# Tuning an antibody against a DUF4286 protein

The target is a DUF4286 domain-containing protein from Bacteroidota: MSEHIYNVTVVVNPVIEERWLKWMRKEHIPNVMETGLFLSFVFTQVFPEQEQDHPSYSIQYRAADLESIKLYMQMYADGLREQSSKAWGEHALAFRTVLEVLDENE

The starting binder is an antibody Fv: VH: EVQLVQSGAEVKKPGSSVKVSCKASGYTFTDYHMHWVRQAPGQGLEWIGEILAVADYKKYNQKFKDRATLTVDKSTSTAYMELSSLRSEDTAVYYCARAAGILHPGSFGVWGQGTLVTVSS VL: DIQMTQSPSSVSASVGDRVTITCKASQSIYNMLAWYQQKPGKSPKLLIYKVGNLESGVPSRFSDSGSGTDFTLTISSLQPEDFATYFCQQSYLRPLTFGGGTKVEIK

Predicted starting complex, target first:
């Protein structure tokens, strides 16, 4: 089974950015990891080629297989997304993709 | 009322197997992680593994992966933990525990009464 | 694996005392900590999870604090029914792991 990545890109209103970063690192990302469906995460800032009004961030959650991501989406994603929506509303808009790891060094 | 009722105490010889049952009631059995935890006499708590019945999701503490088997019977809302190749150090109270919530799968909100497994020659 | 180190191993206190129990993780677990109470011959009972979330029916004299690696459970005014062993547990990563326990004895 090949590893997969659940990638979430979030466009954040600058007004709430600092509070959102704290919440992501202290609560939301750990809540996702608590599901036991992901091995690790990488939390990054996106630097786009063209300047944008709102900063963007990416969280890549690595899973052991695609089935782990499917189970996450079935059981947890809606509930965790609702927590985000309740906290931030339209100020944090997320885009999600599922990636298969085809190769990596080492 | 959420309840977890476990099977009775067992006395086993080294090298044998034991299968502990945990009958759940009062909640949607398939939607919560079920955990297994043991406690040797006078000792701390040790996580064995977990199962989520809605999917074929199981995760084991590596210490037990070769000897522990977690299963469920959805029709009776019953979880099972089987431990093989028993040794005297496997003497412990074995607990099932339901996750604290659907969105809190790593905390143990409801516990069974425990099953004493004694392994002696 | 994330090791949880709990201290003290035991404490003796009087009714009305403030009791503090500490728990240290070998790496950051953010706020992903739970506390359990276990009375002799009984199953553990969840008190608090994810720092600050009291389980239903748990008296308000129980509180916790901490983030990262260092955590504290506090009983603000010890009652006779609080005689028990207390365990911390990290919920951040598998395998899920527990502290060694703290036995609270009432004088």
């Amino acid at each position: 089974m090949s590893e997969h990545i659940y990638n979430v890109t979030v466009v954040v209103n600058p007004v709430i950015e600092e509070r959102w970063l704290k919440w992501m690192r202290k609560e939301h990302i750990p809540n996702v990891m608590e599901t036991g469906l992901f091995l690790s995460f990488v939390f990054t800032q996106v630097f786009p080629e063209q300047e944008q009004d709102h900063p963007s961030y990416s969280i890549q959650y690595r899973a052991a297989d695609l089935e782990s991501i499917k189970l996450y989406m079935q059981m947890y994603a809606d509930g965790l997304r609702e927590q985000s929506s309740k906290a931030w509303g339209e100020h944090a808009l997320a885009f999600r993709t599922v990636l298969e790891v085809l190769d990596e060094n080492e | 009322e959420v309840q977890l009722v476990q099977s009775g105490a067992e006395v086993k010889k080294p090298g044998s197997s034991v299968k502990v049952s945990c009958k759940a009631s009062g909640y949607t059995f398939t939607d919560y992680h079920m955990h297994w935890v043991r406690q040797a006499p006078g000792q701390g708590l040790e996580w064995i593994g977990e199962i989520l019945a809605v999917a074929d999701y199981k995760k084991y503490n590596q210490k037990f992966k070769d000897r522990a088997t977690l299963t469920v019977d959805k029709s009776t809302s019953t979880a099972y933990m089987e431990l093989s190749s028993l040794r005297s150090e496997d003497t412990a109270v074995y607990y099932c525990a339901r996750a604290a919530g659907i969105l809190h799968p790593g905390s143990f909100g409801v516990w069974g009464q425990g099953t004493l497994v004694t392994v002696s020659s | 694996d994330i090791q949880m180190t709990q201290s003290p191993s035991s404490v003796s206190a009087s009714v009305g005392d403030r009791v503090t129990i500490t728990c240290k993780a070998s790496q950051s677990i953010y706020n992903m900590l739970a506390w359990y109470q276990q009375k002799p011959g009984k199953s553990p009972k969840l008190l608090i999870y994810k720092v600050g979330n009291l389980e239903s029916g748990v008296p308000s004299r129980f509180s916790d604090s901490g983030s990262g690696t260092d955590f504290t459970l506090t009983i603000s005014s010890l009652q006779p029914e609080d005689f028990a062993t207390y365990f911390c547990q990290q919920s951040y990563l598998r395998p899920l792991t527990f502290g060694g326990g703290t036995k609270v004895e009432i004088k």

Every structure and binding outcome here is computed by a prediction model, not measured. Binder residues carry HC or LC for heavy or light chain, unprefixed residues are the target's, and numbering is sequential along each chain.

The starting design sits on a largely helical patch. HC L52, HC A55 and HC Y57 gather around L71, while HC H33, HC L103 and HC P105 meet Y76. The light chain covers P30 and M33. Between these areas, E34 forms a salt bridge with LC K50 and hydrogen bonds with HC G106 and LC R94.

## 1. LC M32G and LC Y92F

With LC M32G and LC Y92F, the variant is more likely to bind, by the model, and becomes the current lead. Glycine gives up methionine's contacts with P30 and E34, while phenylalanine stays against P30 and M33. LC Y30 now reaches F41, HC L52 meets M75, and LC N31 hydrogen-bonds to the K26 backbone. Removing bulk may let CDR-L1 settle differently, though neither swap is tested alone.

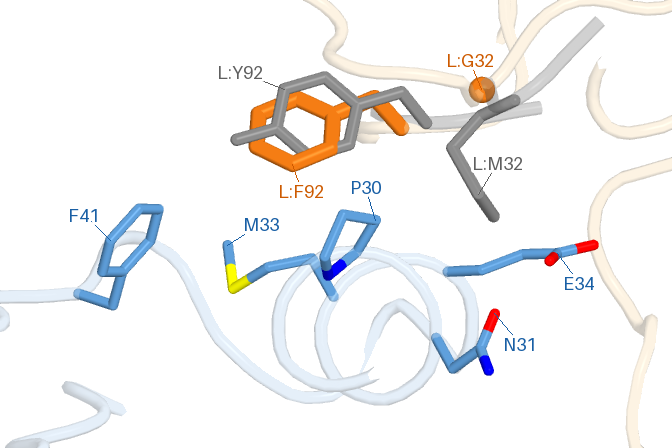
LC Y92F and LC M32G near P30, M33 and E34, with old side chains gray, new ones orange and target residues blue. Throughout, dashed lines are the polar contacts of just the one model drawn; the description keeps to bonds found in a majority of the models.

## 2. LC S91A and LC F92Y

Pairing LC S91A with LC F92Y makes predicted binding less likely, so the lead stays. Both sit in CDR-L3. Alanine still touches E34, but the restored tyrosine loses P30 and holds only M33. Its hydroxyl may suit this nonpolar patch poorly, or serine's may be missed.

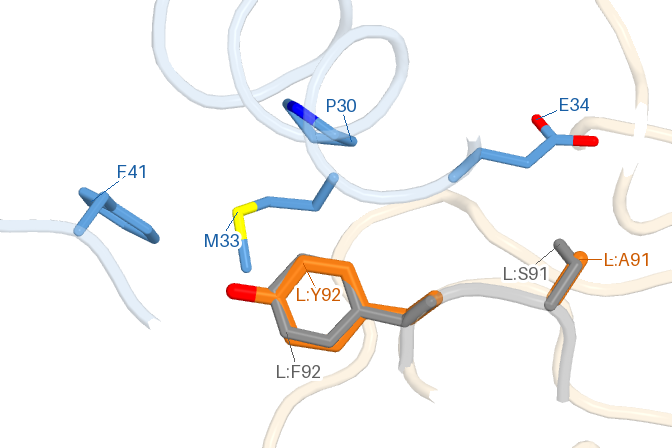
LC F92Y and LC S91A beside P30, M33 and E34.

## 3. HC L52F, HC P105R, HC G106R and LC Y30W

Combining HC L52F, HC P105R, HC G106R and LC Y30W leaves the variant far less likely to bind in the model, and it is dropped. The antibody adopts a different pose. HC R105 trades proline's contacts with E34, T35 and Y76 for a hydrogen bond to Q45, close to the like-charged R25. HC R106 pairs with E49, HC F52 meets R25, and LC W30 lies against P48, Q50 and E51. The original fit probably cannot accommodate so much bulk.

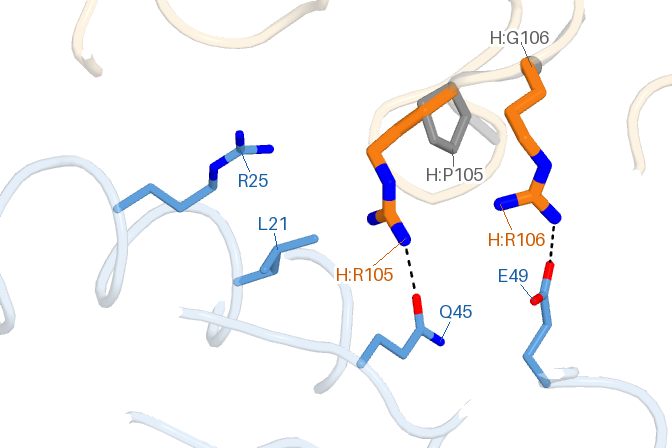
HC P105R and HC G106R near R25, Q45 and E49, with the old binder laid onto the new pose.

## 4. HC H33I and HC G101S

The model finds binding more likely with HC H33I and HC G101S, and both carry forward. In CDR-H1, isoleucine loses the hydrogen bond to Y76 and only grazes that residue and M75. HC position 101 has no steady contact before or after. Elsewhere, HC H104 gains a hydrogen bond to E34 and LC K50 one to the P30 backbone, while some packing on L71, M75 and P30 goes. The benefit may be indirect, through a repositioned CDR-H3.

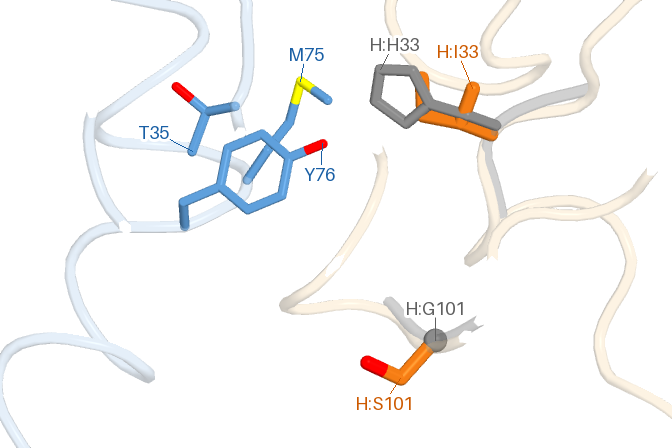
HC H33I and HC G101S with T35, M75 and Y76.

## 5. HC L103I, HC P105A, LC N31G and LC K50M

A variant carrying HC L103I, HC P105A, LC N31G and LC K50M is about as likely to bind as the current lead, by the model, and is not kept. Both CDR-H3 positions retain only Y76, and glycine loses the K26 bond. Methionine replaces lysine's polar bonds with packing against the target's P30, N31 and E34. New CDR-H2 contacts with L71 and M75 may offset the losses.

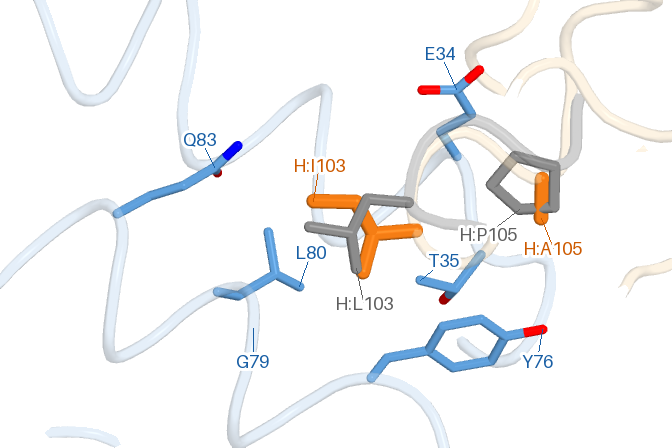
HC L103I and HC P105A near E34, T35, Y76 and G79.

## 6. LC S91Y and LC R94S

After LC S91Y and LC R94S, modelled binding is far less likely, and the lead stands. In the lead, LC S91 touches E34, while LC R94 bonds to its backbone and rests on G36. The variant cannot be placed reliably, so crowding by tyrosine and serine's short reach are only possible explanations.

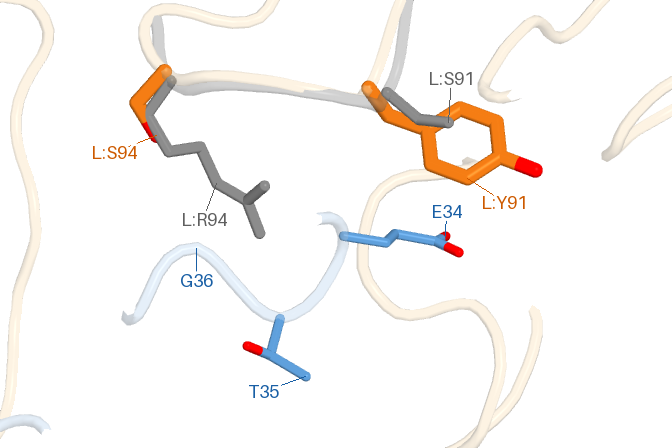
LC R94S and LC S91Y near E34, T35 and G36, with the variant laid onto the earlier pose.

## 7. HC V54K, HC D56N, HC A100V and LC E55Q

Together, HC V54K, HC D56N, HC A100V and LC E55Q make binding more likely in the model, giving a new lead. None of these positions had a steady contact. Now HC K54 brushes Q74, HC N56 brushes L71, and neighbouring HC A55 settles against M75. Three swaps make the binder more positive, which might suit acidic target residues, but the contacts explain little.

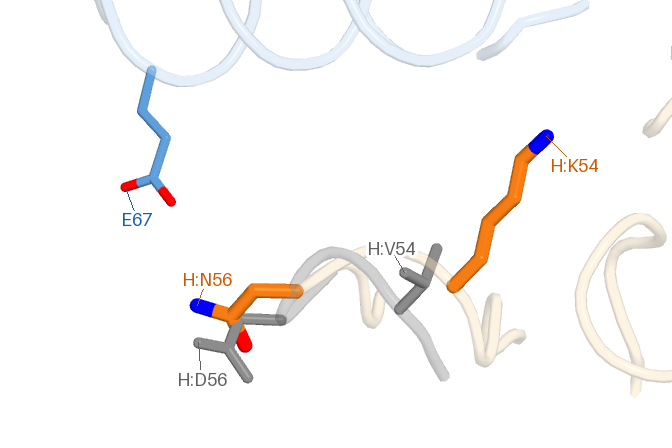
HC V54K and HC D56N with target E67.

## 8. HC Y57L and LC F92Y

HC Y57L with LC F92Y is predicted less likely to bind, and neither is kept. In CDR-H2, tyrosine spans L37, L71 and M75, whereas leucine reaches only L71. LC position 92 holds M33 either way. A broad ring plausibly covers the three hydrophobic side chains better.

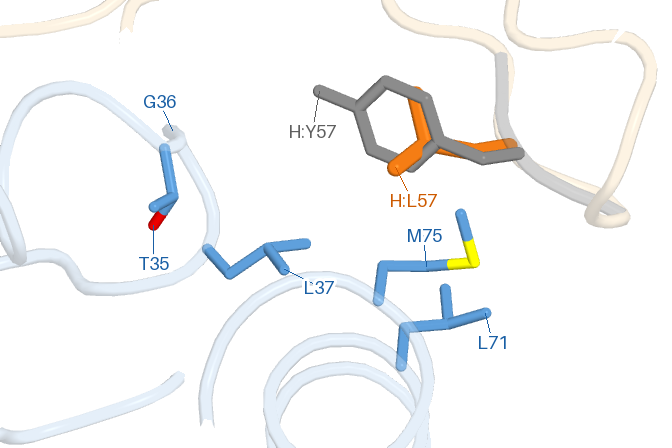
HC Y57L beside L37, L71 and M75.

## 9. HC H104S and LC F92Y

Swapping in HC H104S and LC F92Y lowers the computed likelihood of binding, leaving the lead unchanged. Histidine lies against E34 and hydrogen-bonds to it, while the shorter serine hardly reaches it. LC Y92 keeps M33. The lost bond is a plausible cause, though LC F92Y has now appeared in three setbacks and may contribute.

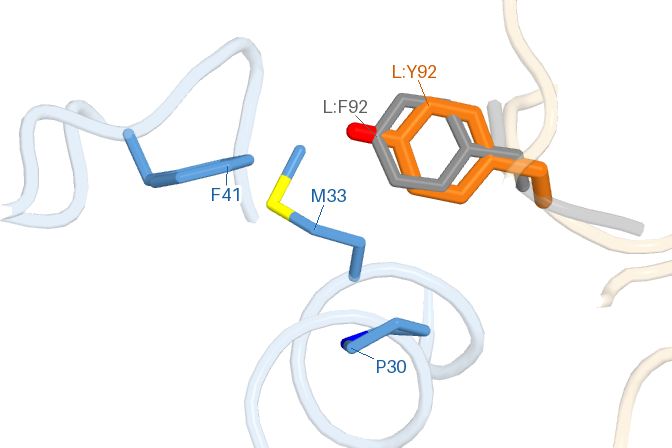
LC F92Y with P30, M33 and F41.

## 10. HC N56D and LC I29V

By the model, HC N56D and LC I29V leave binding about as likely as before, so the lead remains. HC position 56 skims L71 in either form, and LC position 29 makes no lasting contact. Restoring the acid costs little here, suggesting that its removal does not explain variant 7 alone.

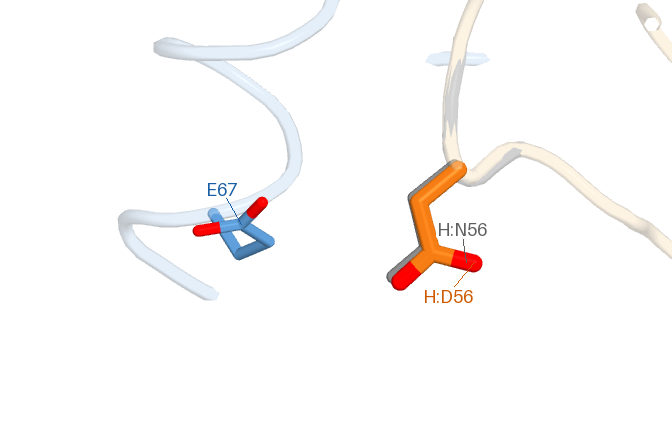
HC N56D with target E67.

## 11. HC S107N and LC L93Y

The variant with HC S107N and LC L93Y is less likely to bind, the model says, and is set aside. Asparagine turns a faint E34 contact into a hydrogen bond, and LC F92 regains P30. Leucine had lightly touched M33, F38 and L39, while tyrosine grazes only L39. These contacts do not readily explain the decline.

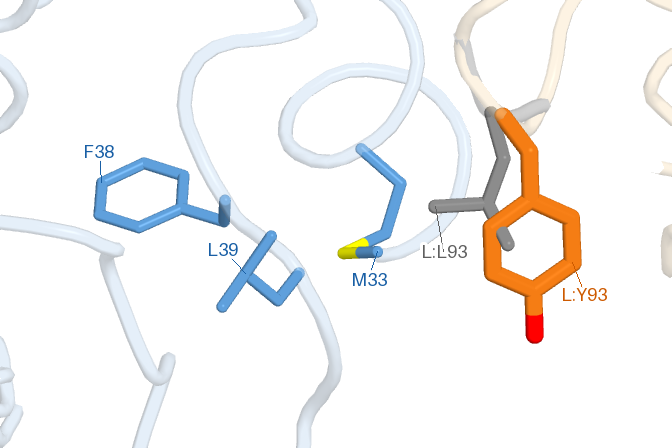
LC L93Y beside M33, F38 and L39.

## 12. HC A55S and LC S91F

Predicted binding becomes less likely with HC A55S and LC S91F, so both are discarded. Serine loses alanine's contact with M75, while phenylalanine presses against E34. LC K50 shifts its salt bridge from E34 to E27, LC Y30 loses P30, and CDR-H3 contacts rearrange. A polar group near methionine and a greasy ring against a charge could each be a mismatch.

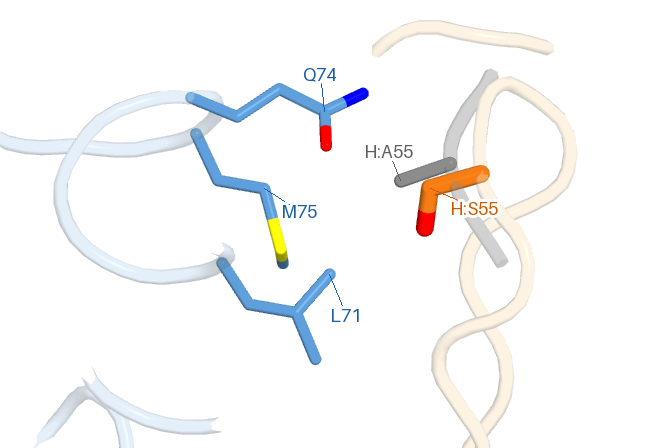
HC A55S near L71, Q74 and M75.

## 13. HC N56Q and LC K50E

With HC N56Q and LC K50E, the model rates binding far less likely, and the lead holds. No dependable pose emerges. In the lead, HC N56 only skims L71, but LC K50 in CDR-L2 bonds to target N31 and pairs with E34. Glutamate there probably repels E34, which would explain why neutral methionine is tolerated in variant 5.

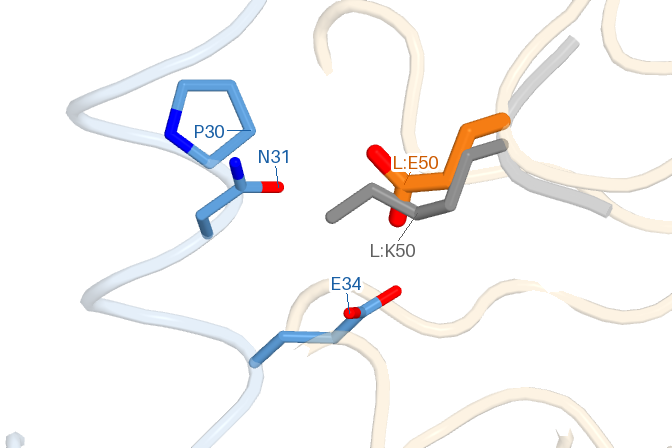
LC K50E with target P30, N31 and E34.

## 14. HC L103H and HC P105W

HC L103H plus HC P105W gives a variant far less likely to bind in the prediction, and it goes no further. The lead's leucine rests on G79 and Q83, and its proline on E34 and Y76. Tryptophan may be too large for that space, but the new pose is too uncertain to tell.

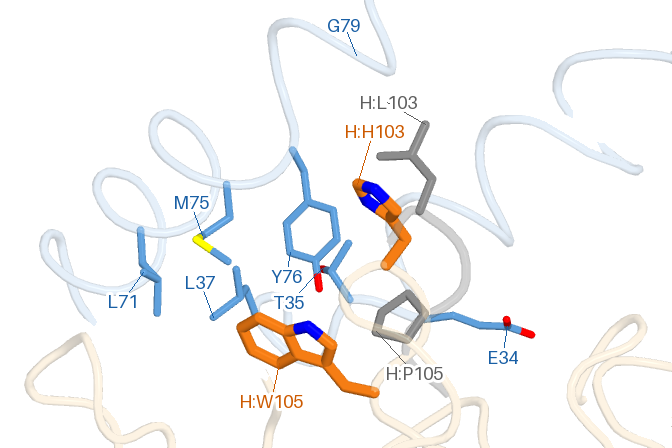
HC P105W and HC L103H near E34, Y76 and G79.

## 15. LC K50N and LC R94K

The swaps LC K50N and LC R94K make modelled binding far less likely and are not adopted. Asparagine hydrogen-bonds to E34 but loses the salt bridge and the bond to target N31. LC K94 keeps G36 but loses the E34 backbone bond. Positive charge alone may not replace arginine's branched hydrogen-bonding tip, though either swap could be responsible.

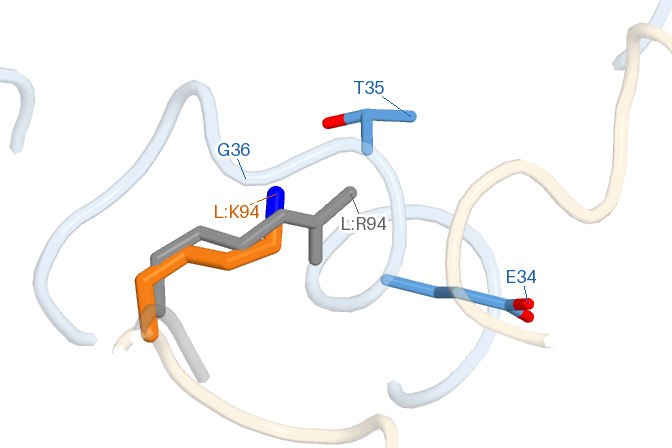
LC R94K beside E34, T35 and G36.

## 16. LC L93Y and LC R94Y

Carrying LC L93Y and LC R94Y, the antibody is far less likely to bind, by the model, so the lead stays. It finds no trustworthy placement. The drop exceeds that of variant 11, which shares LC L93Y, hinting that arginine's hold on E34 and G36 matters.

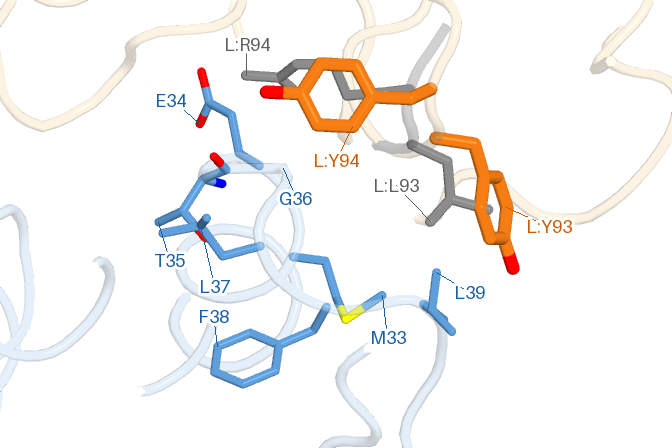
LC R94Y and LC L93Y near E34, G36 and L39, with the variant laid onto the earlier pose.

## 17. HC Y57E, HC H104Y, HC S107H and LC N31Y

Computed binding is far less likely after HC Y57E, HC H104Y, HC S107H and LC N31Y, and none is retained. Glutamate keeps L71 but loses L37 and M75. HC Y104 leaves E34 for target N31 and Q83, while HC H107 bonds to E34. LC Y31 leans on R25 and K26 without the backbone bond, and HC K59 loses its bond to G36. Placing a charge on a hydrophobic patch is one probable cost among several.

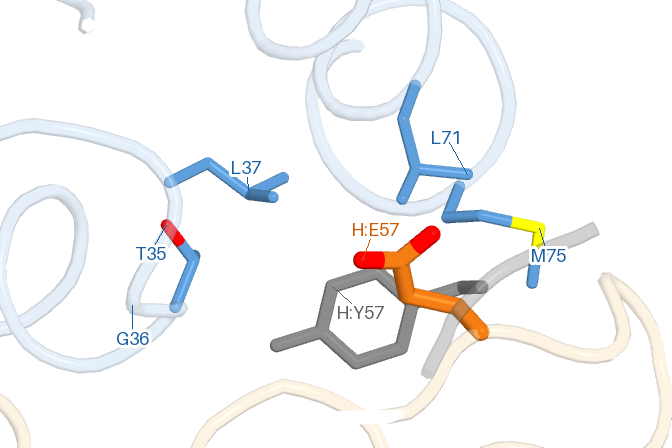
HC Y57E beside L37, L71 and M75.

## What this target wants

The best design overall is variant 7, far more likely to bind than the start, by the model. It carries HC H33I, HC V54K, HC D56N, HC A100V, HC G101S, LC M32G, LC E55Q and LC Y92F, and its interface is predicted with confidence.

Its sequence is: VH: EVQLVQSGAEVKKPGSSVKVSCKASGYTFTDYIMHWVRQAPGQGLEWIGEILAKANYKKYNQKFKDRATLTVDKSTSTAYMELSSLRSEDTAVYYCARAVSILHPGSFGVWGQGTLVTVSS VL: DIQMTQSPSSVSASVGDRVTITCKASQSIYNGLAWYQQKPGKSPKLLIYKVGNLQSGVPSRFSDSGSGTDFTLTISSLQPEDFATYFCQQSFLRPLTFGGGTKVEIK

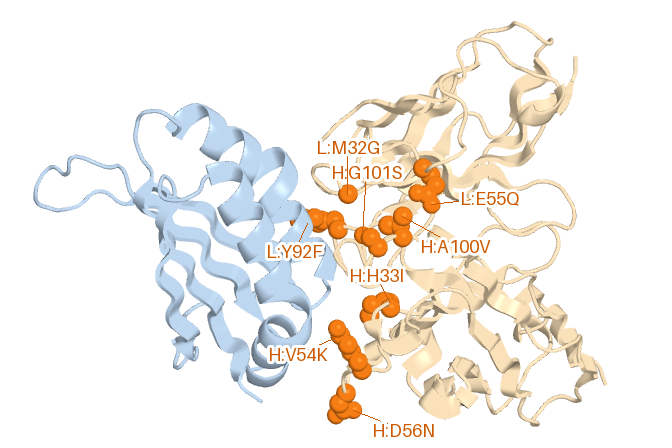
The final complex, with the target pale blue, the binder pale orange and side chains that differ from the start as orange spheres.

Because swaps always come in groups, lessons about single positions are inferences. The predictions favor polar partners around E34: histidine at HC 104, the glycine backbone at HC 106, lysine at LC 50 and arginine at LC 94. On either side they favor hydrophobic cover, with HC Y57, HC L52 and HC A55 over the L37, L71 and M75 patch, and the rings of LC Y30 and LC F92 over P30, F41 and M33.

They also favor an aliphatic residue at HC 103 and compact ones at HC 105, LC 32 and LC 91. They disfavor acids at LC 50 or HC 57, bulk at HC 105 or LC 91, and every tested replacement of LC R94.